# A minibinder against a DUF4258 domain-containing protein

The binder covers a mixed surface on its target, a DUF4258 domain-containing protein from Cyclobacteriaceae: strands bearing nonpolar side chains, neighboring loops and helices, and a stretch rich in arginine and lysine. Every structure and outcome here is computed, and none comes from a binding experiment.

Target sequence: MKNFHFPGTIQLSNHCSSRIIQRGISDEAIRLVIYYGDIIHKQRLKFHFLTRARCQKLDIPIELVRDLMVITNLNRTEVVTCYKNPNAIHEVKKKSKRLGRTPKYQKQNRQIIRELKKQQVA

Starting binder: SKYEEMMEMYLEDISDYTEDVDDTEAKLAAAKAAGASEAEIKRYEKKAAQYKSGRSMAFDGFFMVPDELEKEKAKKAKKKHQ

The predicted pose of the binder on its target:
């Protein structure tokens, strides 16, 4: 195994911990992406990813990190979530600048509407 | 697309809640270091838990949207429209 250095400690959110088990994403893959990947800073979050070129240079098995996006808070103390999507880098680069925070009532309304749609589908 | 816009809205909510959690936990740590009352510490802990709960619901929306997109792609392939 390659000698990859993972400085410091970063915590996974409880949600992220559950998701990675369900999706088959290893802790090693997450750490490789965070500590050796590129970063895009958008929407007050840090988006971490490894390109094919960087994996080749660093001799990282691309199958371990293929299409993996890892999202942290700004000070990189928490892994907020992660997911696999072949278009993730492109979609993050396309994101527009936010003008401010979303009002609380709008976030609450989205949750109510989603719950209603779940009941309709069920 | 419509699904990309919905995912962006949920991601914005996740970002807002993450900031709220970080801010609240920093205030909690400062309160503990200053010897704050048990009641004040409990109030910060409760507020952080509330923000984490809101973020958890936004996670559900964010990850549900990719699943809905997969279903829609399968539907379009069967119908061969738009």
């Amino acid at each position: 195994m390659k000698n990859f250095h993972f400085p410091g400690t970063i915590q996974l959110s409880n949600h992220c911990s559950s998701r990675i088990i369900q999706r088959g994403i290893s802790d090693e893959a997450i750490r490789l992406v965070i500590y050796y990947g590129d970063i895009i800073h958008k929407q007050r979050l840090k988006f971490h990813f490894l390109t094919r070129a960087r994996c080749q240079k660093l001799d990282i098995p691309i199958e371990l990190v293929r299409d993996l996006m890892v999202i942290t808070n700004l000070n990189r103390t928490e892994v907020v979530t992660c997911y696999k999507n072949p278009n993730a880098i492109h979609e993050v680069k396309k994101k527009s600048k936010r003008l401010g925070r979303t009002p609380k009532y709008q976030k609450q309304n989205r949750q109510i509407i989603r719950e209603l749609k779940k009941q309709q589908v069920a | 697309s419509k699904y990309e816009e919905m995912m962006e809205m949920y991601l914005e909510d996740i970002s807002d809640y993450t900031e709220d959690v970080d801010d609240t936990e920093a205030k909690l740590a400062a309160a503990k270091a200053a010897g704050a009352s048990e009641a004040e510490i409990k109030r910060y802990e409760k507020k952080a838990a509330q923000y984490k709960s809101g973020r958890s619901m936004a996670f559900d929306g964010f990850f549900m949207v990719p699943d809905e997109l997969e279903k829609e792609k399968a539907k379009k392939a069967k119908k061969k429209h738009q």

The binder meets this surface with two helices. Each mutant is made from and compared with the running best, initially the starting binder.

## The middle of helix 2

What does G61L, in helix 2, do to binding? It is expected to hurt greatly. Binder Gly61 only grazes target Arg114, and with leucine there the binder cannot be placed reliably. The position may lack room for a large side chain.

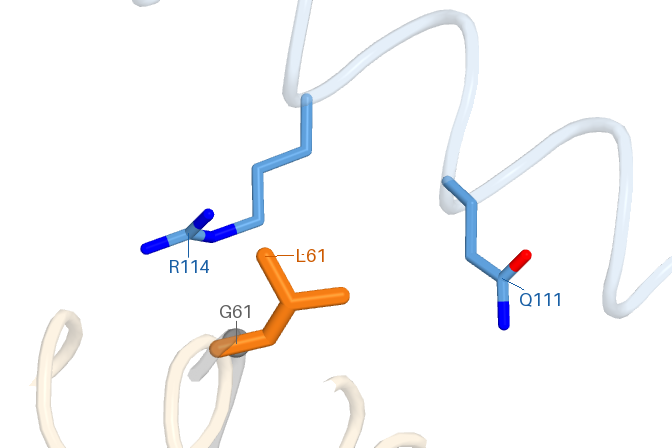
G61L laid onto the earlier pose near target Gln111 and Arg114, with the old side chain gray, the new one orange and target residues blue. Each close-up shows one of several predicted models, with close polar atoms joined by dashes; the text follows the consensus of the predictions, so the two can differ.

How does G61L/P66M fare? Predicted binding is far weaker. Binder Pro66, farther along helix 2, has no steady partner beforehand, and the mutant's contacts are uncertain. Since G61L alone does comparable harm, this says little about methionine.

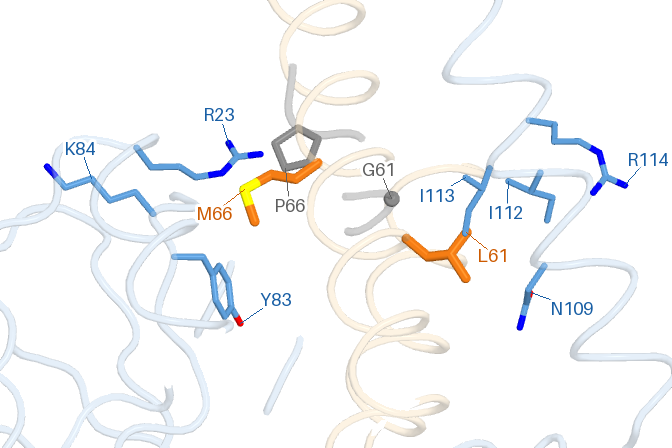
G61L/P66M, with target residues including Arg23, Tyr83 and Arg114.

What about F59L/G61L? The pair is predicted to impair binding severely. Binder Phe59 rests against target His15, Val80 and Thr81, but no dependable pose shows whether leucine does likewise. G61L could again account for the loss.

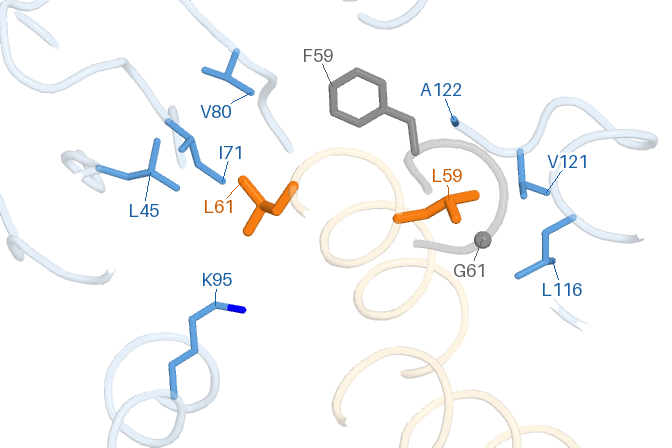
F59L/G61L, with target residues including Leu45, Ile71 and Val80.

## The target's basic stretch

What follows from D20Y/M64D, one replacement in each helix? Predicted binding is much weaker. Binder position 20 trades a salt bridge with target Arg101 for packing against Lys104. Binder position 64 trades packing against target Arg114 for salt bridges with Arg114 and Lys118. The new, probably exposed charge pairs may not repay what is lost, though neither replacement is tested alone.

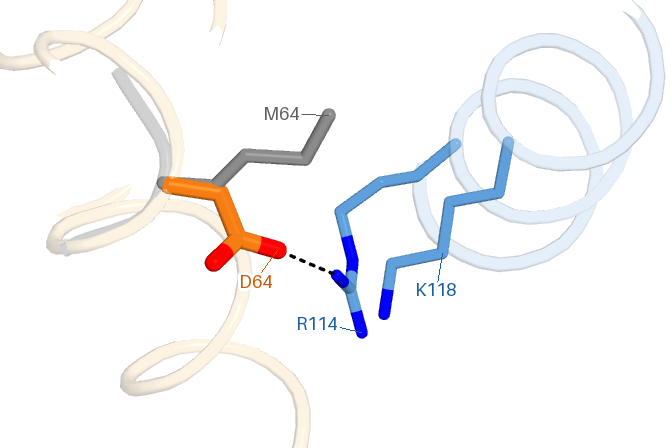
M64D beside target Arg114 and Lys118.

How does helix 1 respond to Y10L? The replacement is expected to hurt badly. Binder Tyr10 lies against target Arg110, whereas leucine finds no lasting contact. The pose shifts, and bonds to target Arg98 and Arg114 disappear. A flat ring may support arginine in a way that a branched side chain cannot.

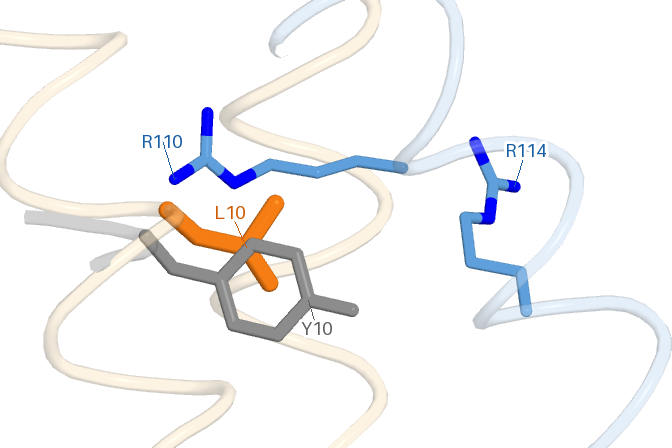
Y10L with target Arg110 and Arg114.

What is the effect of L11K/Y17T, both in helix 1? Predicted binding falls steeply. Binder Leu11 nestles against target Leu45, Phe47 and Lys95, and binder Tyr17 against target Lys107; the mutant has no trustworthy placement. A positive charge in a greasy patch could be responsible, as could the missing ring.

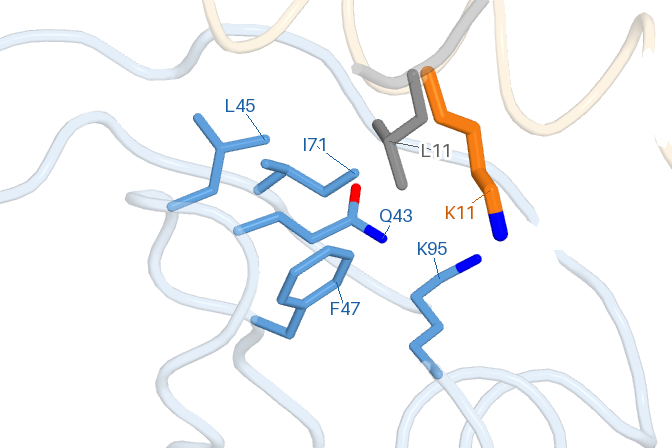
L11K laid onto the earlier pose, with target residues including Leu45, Phe47 and Lys95.

## In and around the target's strands

Does F62Y, which adds a hydroxyl in helix 2, change anything? It is predicted to impair binding. Binder Phe62 leans on target Tyr83, which the tyrosine hardly reaches, and binder Phe63 loses its own contact with that ring. The hydroxyl may disturb this aromatic cluster.

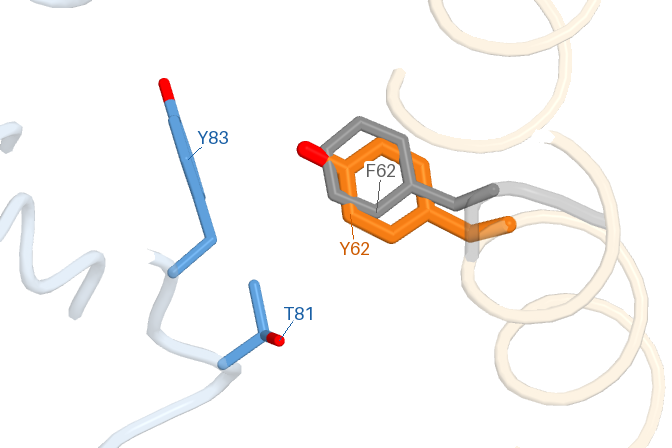
F62Y near target Thr81 and Tyr83.

What happens when D22E lengthens an acid in helix 1? Predicted binding is far weaker. Both acids touch and hydrogen-bond to target Asn73, and glutamate even avoids the nearby like charge of target Glu78, so local contacts do not explain the result. Elsewhere, binder Asp60 loses its backbone hydrogen bond to target Arg114, and binder Phe63 parts from target Thr81.

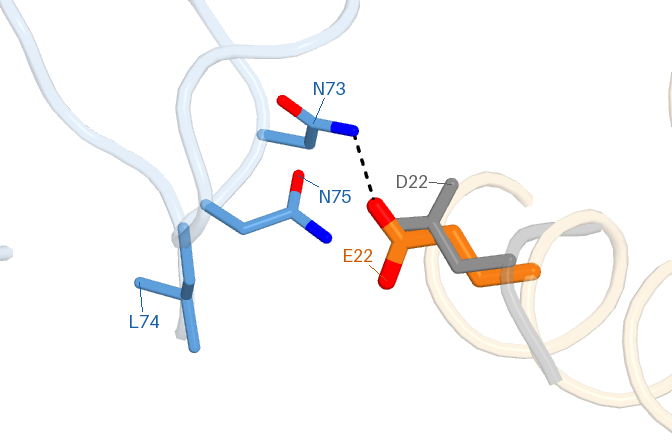
D22E beside target Asn73, Leu74 and Asn75.

And L69D, farther along helix 2? It is expected to hurt considerably. Neither side chain holds a steady target contact, yet the pose moves, and binder Glu8 and Ser15 lose hydrogen bonds to target Gln43. The effect is presumably indirect, perhaps because aspartate supports a helix poorly.

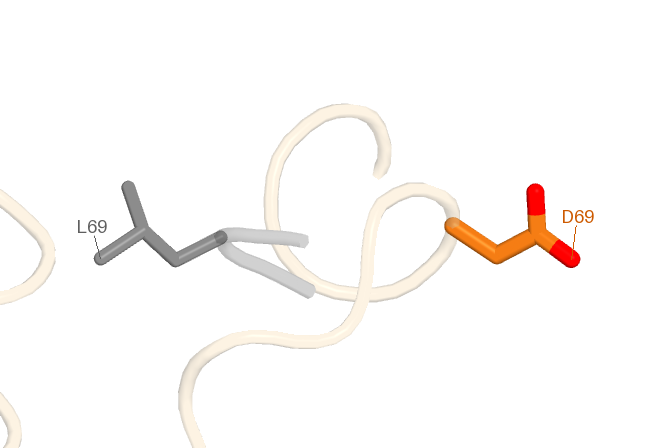
L69D, with the old binder laid onto the new pose and no target residue close enough to draw.

How does L11Y fare in helix 1? Predicted binding drops sharply. Tyrosine keeps contact with target Lys95 and reaches Gln43, but gives up leucine's packing against target Leu45 and Phe47. The helix also loses bonds to target Arg98. This strand patch seems to prefer a compact, nonpolar side chain.

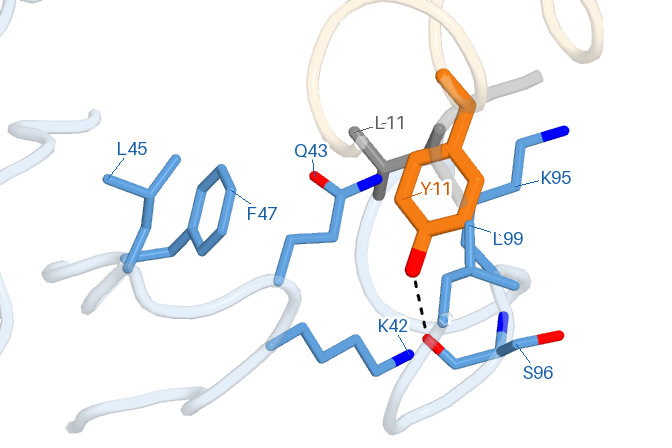
L11Y, with target residues including Gln43, Leu45, Phe47 and Lys95.

## Acids facing target arginines

What does D60W do in helix 2? It is predicted to impair binding. The backbone of binder Asp60 hydrogen-bonds to target Arg114, while tryptophan merely brushes Arg114 and Lys118. Binder Tyr10 also slips from target Arg110. The large ring apparently finds little to hold among these basic residues.

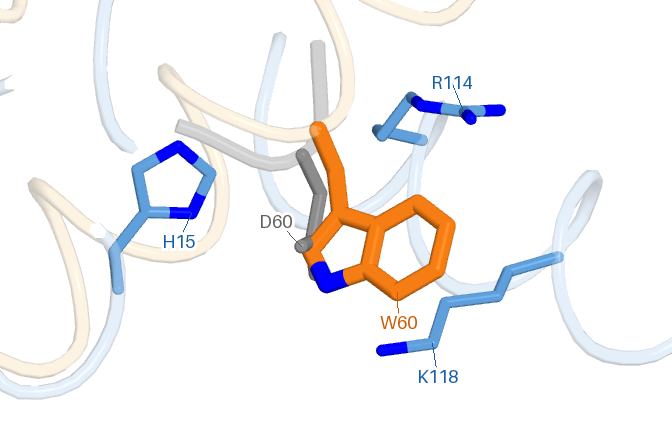
D60W with target His15, Arg114 and Lys118.

What comes of E12S/M57D, which alters both helices? Predicted binding is much weaker. Binder Glu12 holds target Arg98 through packing, a salt bridge and a backbone hydrogen bond; serine instead makes a backbone hydrogen bond to target Gln43. Binder Met57 lies against target Gln111, but aspartate has no steady partner. The pose shifts, and either replacement could be the cause.

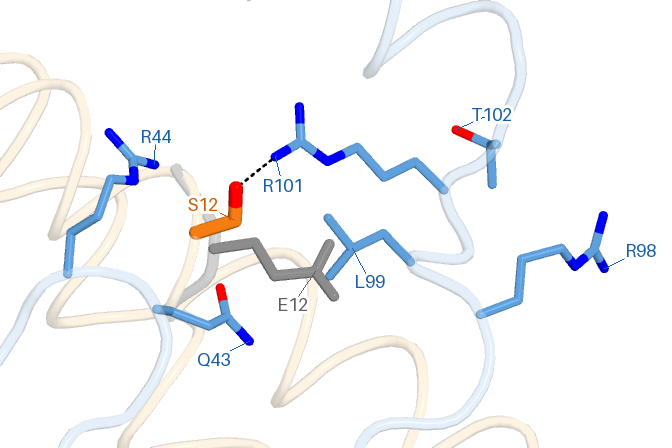
E12S, with target residues including Gln43, Arg44 and Arg98.

How does E12M/F59L compare? It is predicted to improve binding and becomes the running best, carrying both replacements forward. Binder Met12 gives up glutamate's bonds to target Arg98 and only skims Thr102. Binder Leu59 keeps phenylalanine's contacts with target His15, Val80 and Thr81, suggesting that a ring is unnecessary there. The contacts do not explain the gain, and neither replacement can be credited alone.

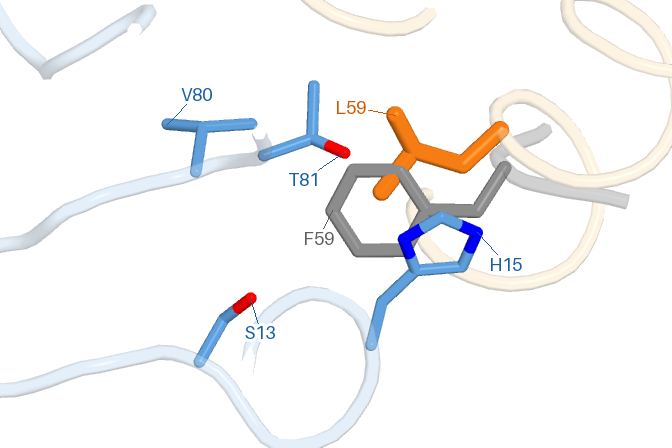
F59L among target Ser13, His15, Val80 and Thr81.

## Along both binder helices

What does P66M do by itself? Predicted binding is stronger, and this mutant becomes the running best. Where proline has no steady partner, methionine settles against target Tyr83. Binder Glu70 gains a hydrogen bond to target Asn85, and binder Lys73 a salt bridge with target Glu91. Besides adding nonpolar contact, replacing proline may let helix 2 run more regularly along the target.

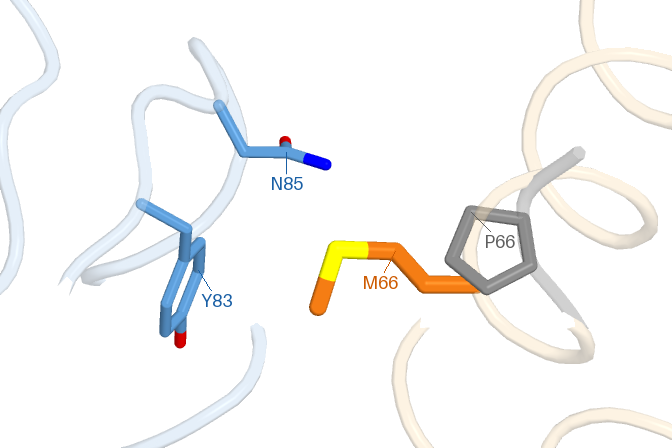
P66M beside target Tyr83 and Asn85.

What is the outcome of Y10W/A58N? The pair is expected to hurt greatly. In the running best, binder Tyr10 lightly touches target Arg110 and Arg114, while binder Ala58 in helix 2 has no consistent partner. Both replacements add bulk and may crowd their surroundings, but no reliable pose is available to confirm it.

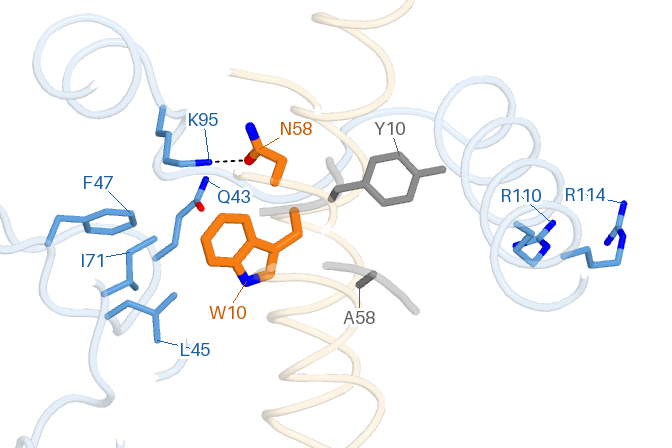
Y10W/A58N, with target residues including Leu45, Phe47, Arg110 and Arg114.

How does R55S, in helix 2, turn out? Predicted binding is far weaker. Binder Arg55 forms a salt bridge with target Glu78 and lies across Val80; with serine, the binder's position becomes uncertain. A short, neutral side chain probably supplies neither the charge pairing nor the packing.

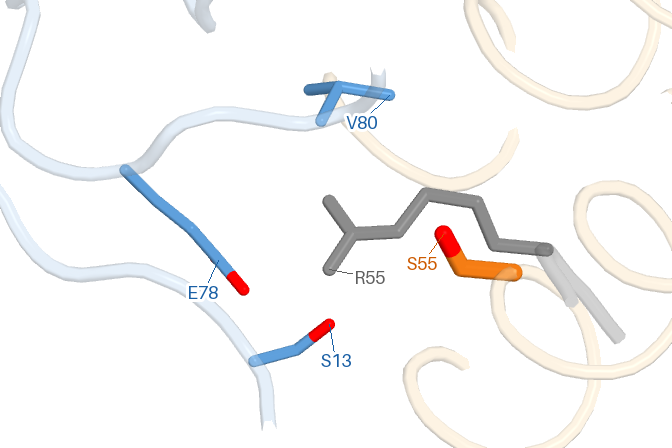
R55S with target Ser13, Glu78 and Val80.

What about R55S/F63V? It is predicted to impair binding severely. Besides removing that arginine, it shrinks binder Phe63, whose ring spans target His15, Arg19, Thr81 and Tyr83. No convincing pose emerges. Valine may cover too little, but R55S alone suffices for a large loss.

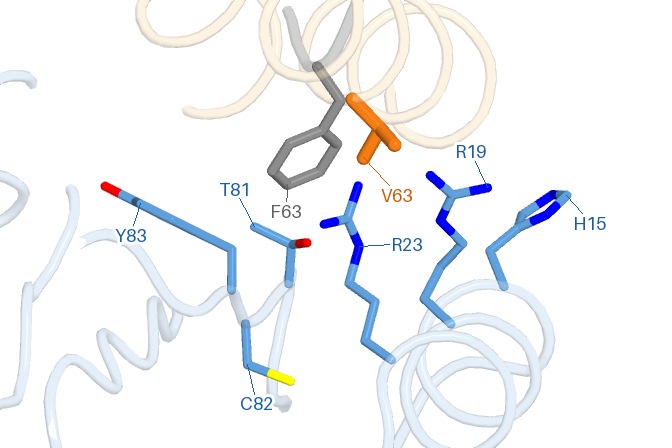
F63V, with target residues including His15, Arg19, Thr81 and Tyr83.

What does Y10F/E19I do in helix 1? Predicted binding is much weaker. Binder Tyr10, which grazes target Arg110 and Arg114, loses its hydroxyl, and isoleucine cannot reproduce binder Glu19's salt bridges with target Arg44 and Arg101. The lost charge is a plausible cause, but the mutant's pose is uncertain and the two effects cannot be separated.

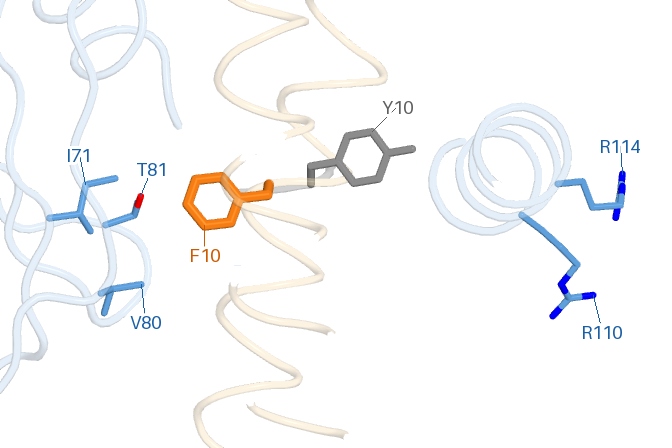
Y10F, with target residues including Arg110 and Arg114.

## The whole interface

The best design overall carries E12M/F59L/P66M. Its interface is modelled with confidence, and its predicted binding is stronger than the starting binder's.

Final sequence: SKYEEMMEMYLMDISDYTEDVDDTEAKLAAAKAAGASEAEIKRYEKKAAQYKSGRSMALDGFFMVMDELEKEKAKKAKKKHQ

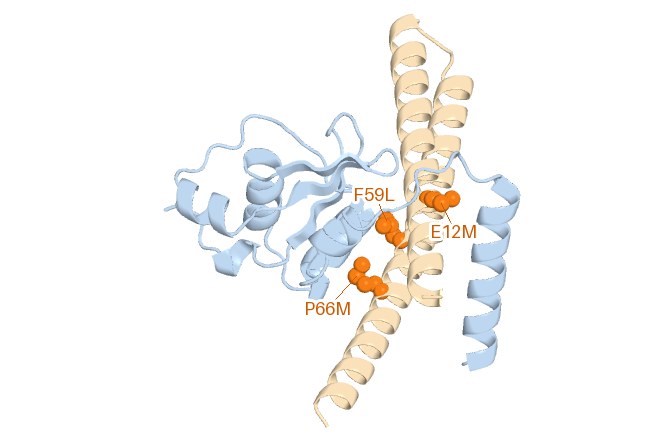
The final complex, with the target pale blue, the binder pale orange and the E12M/F59L/P66M side chains as orange spheres.

The predictions favor nonpolar side chains over the target's strands: binder Leu11 on target Leu45 and Phe47, binder Leu59 on target Val80 and Thr81, and binder Phe63 and Met66 on target Tyr83. Binder Met12, favored together with Leu59, ends up against target Leu99.

Around these they favor complementary charge. Binder Asp13, Asp16, Glu19 and Asp20 face target Arg44, Arg101, Lys107 and Arg110, while binder Arg55 pairs with target Glu78.

They also favor keeping binder Tyr10, Asp22 and Leu69, even where the reason is unclear. They argue against leucine in place of binder Gly61, a polar group at 11 or 62, tryptophan at 60, and a short, neutral side chain at 55.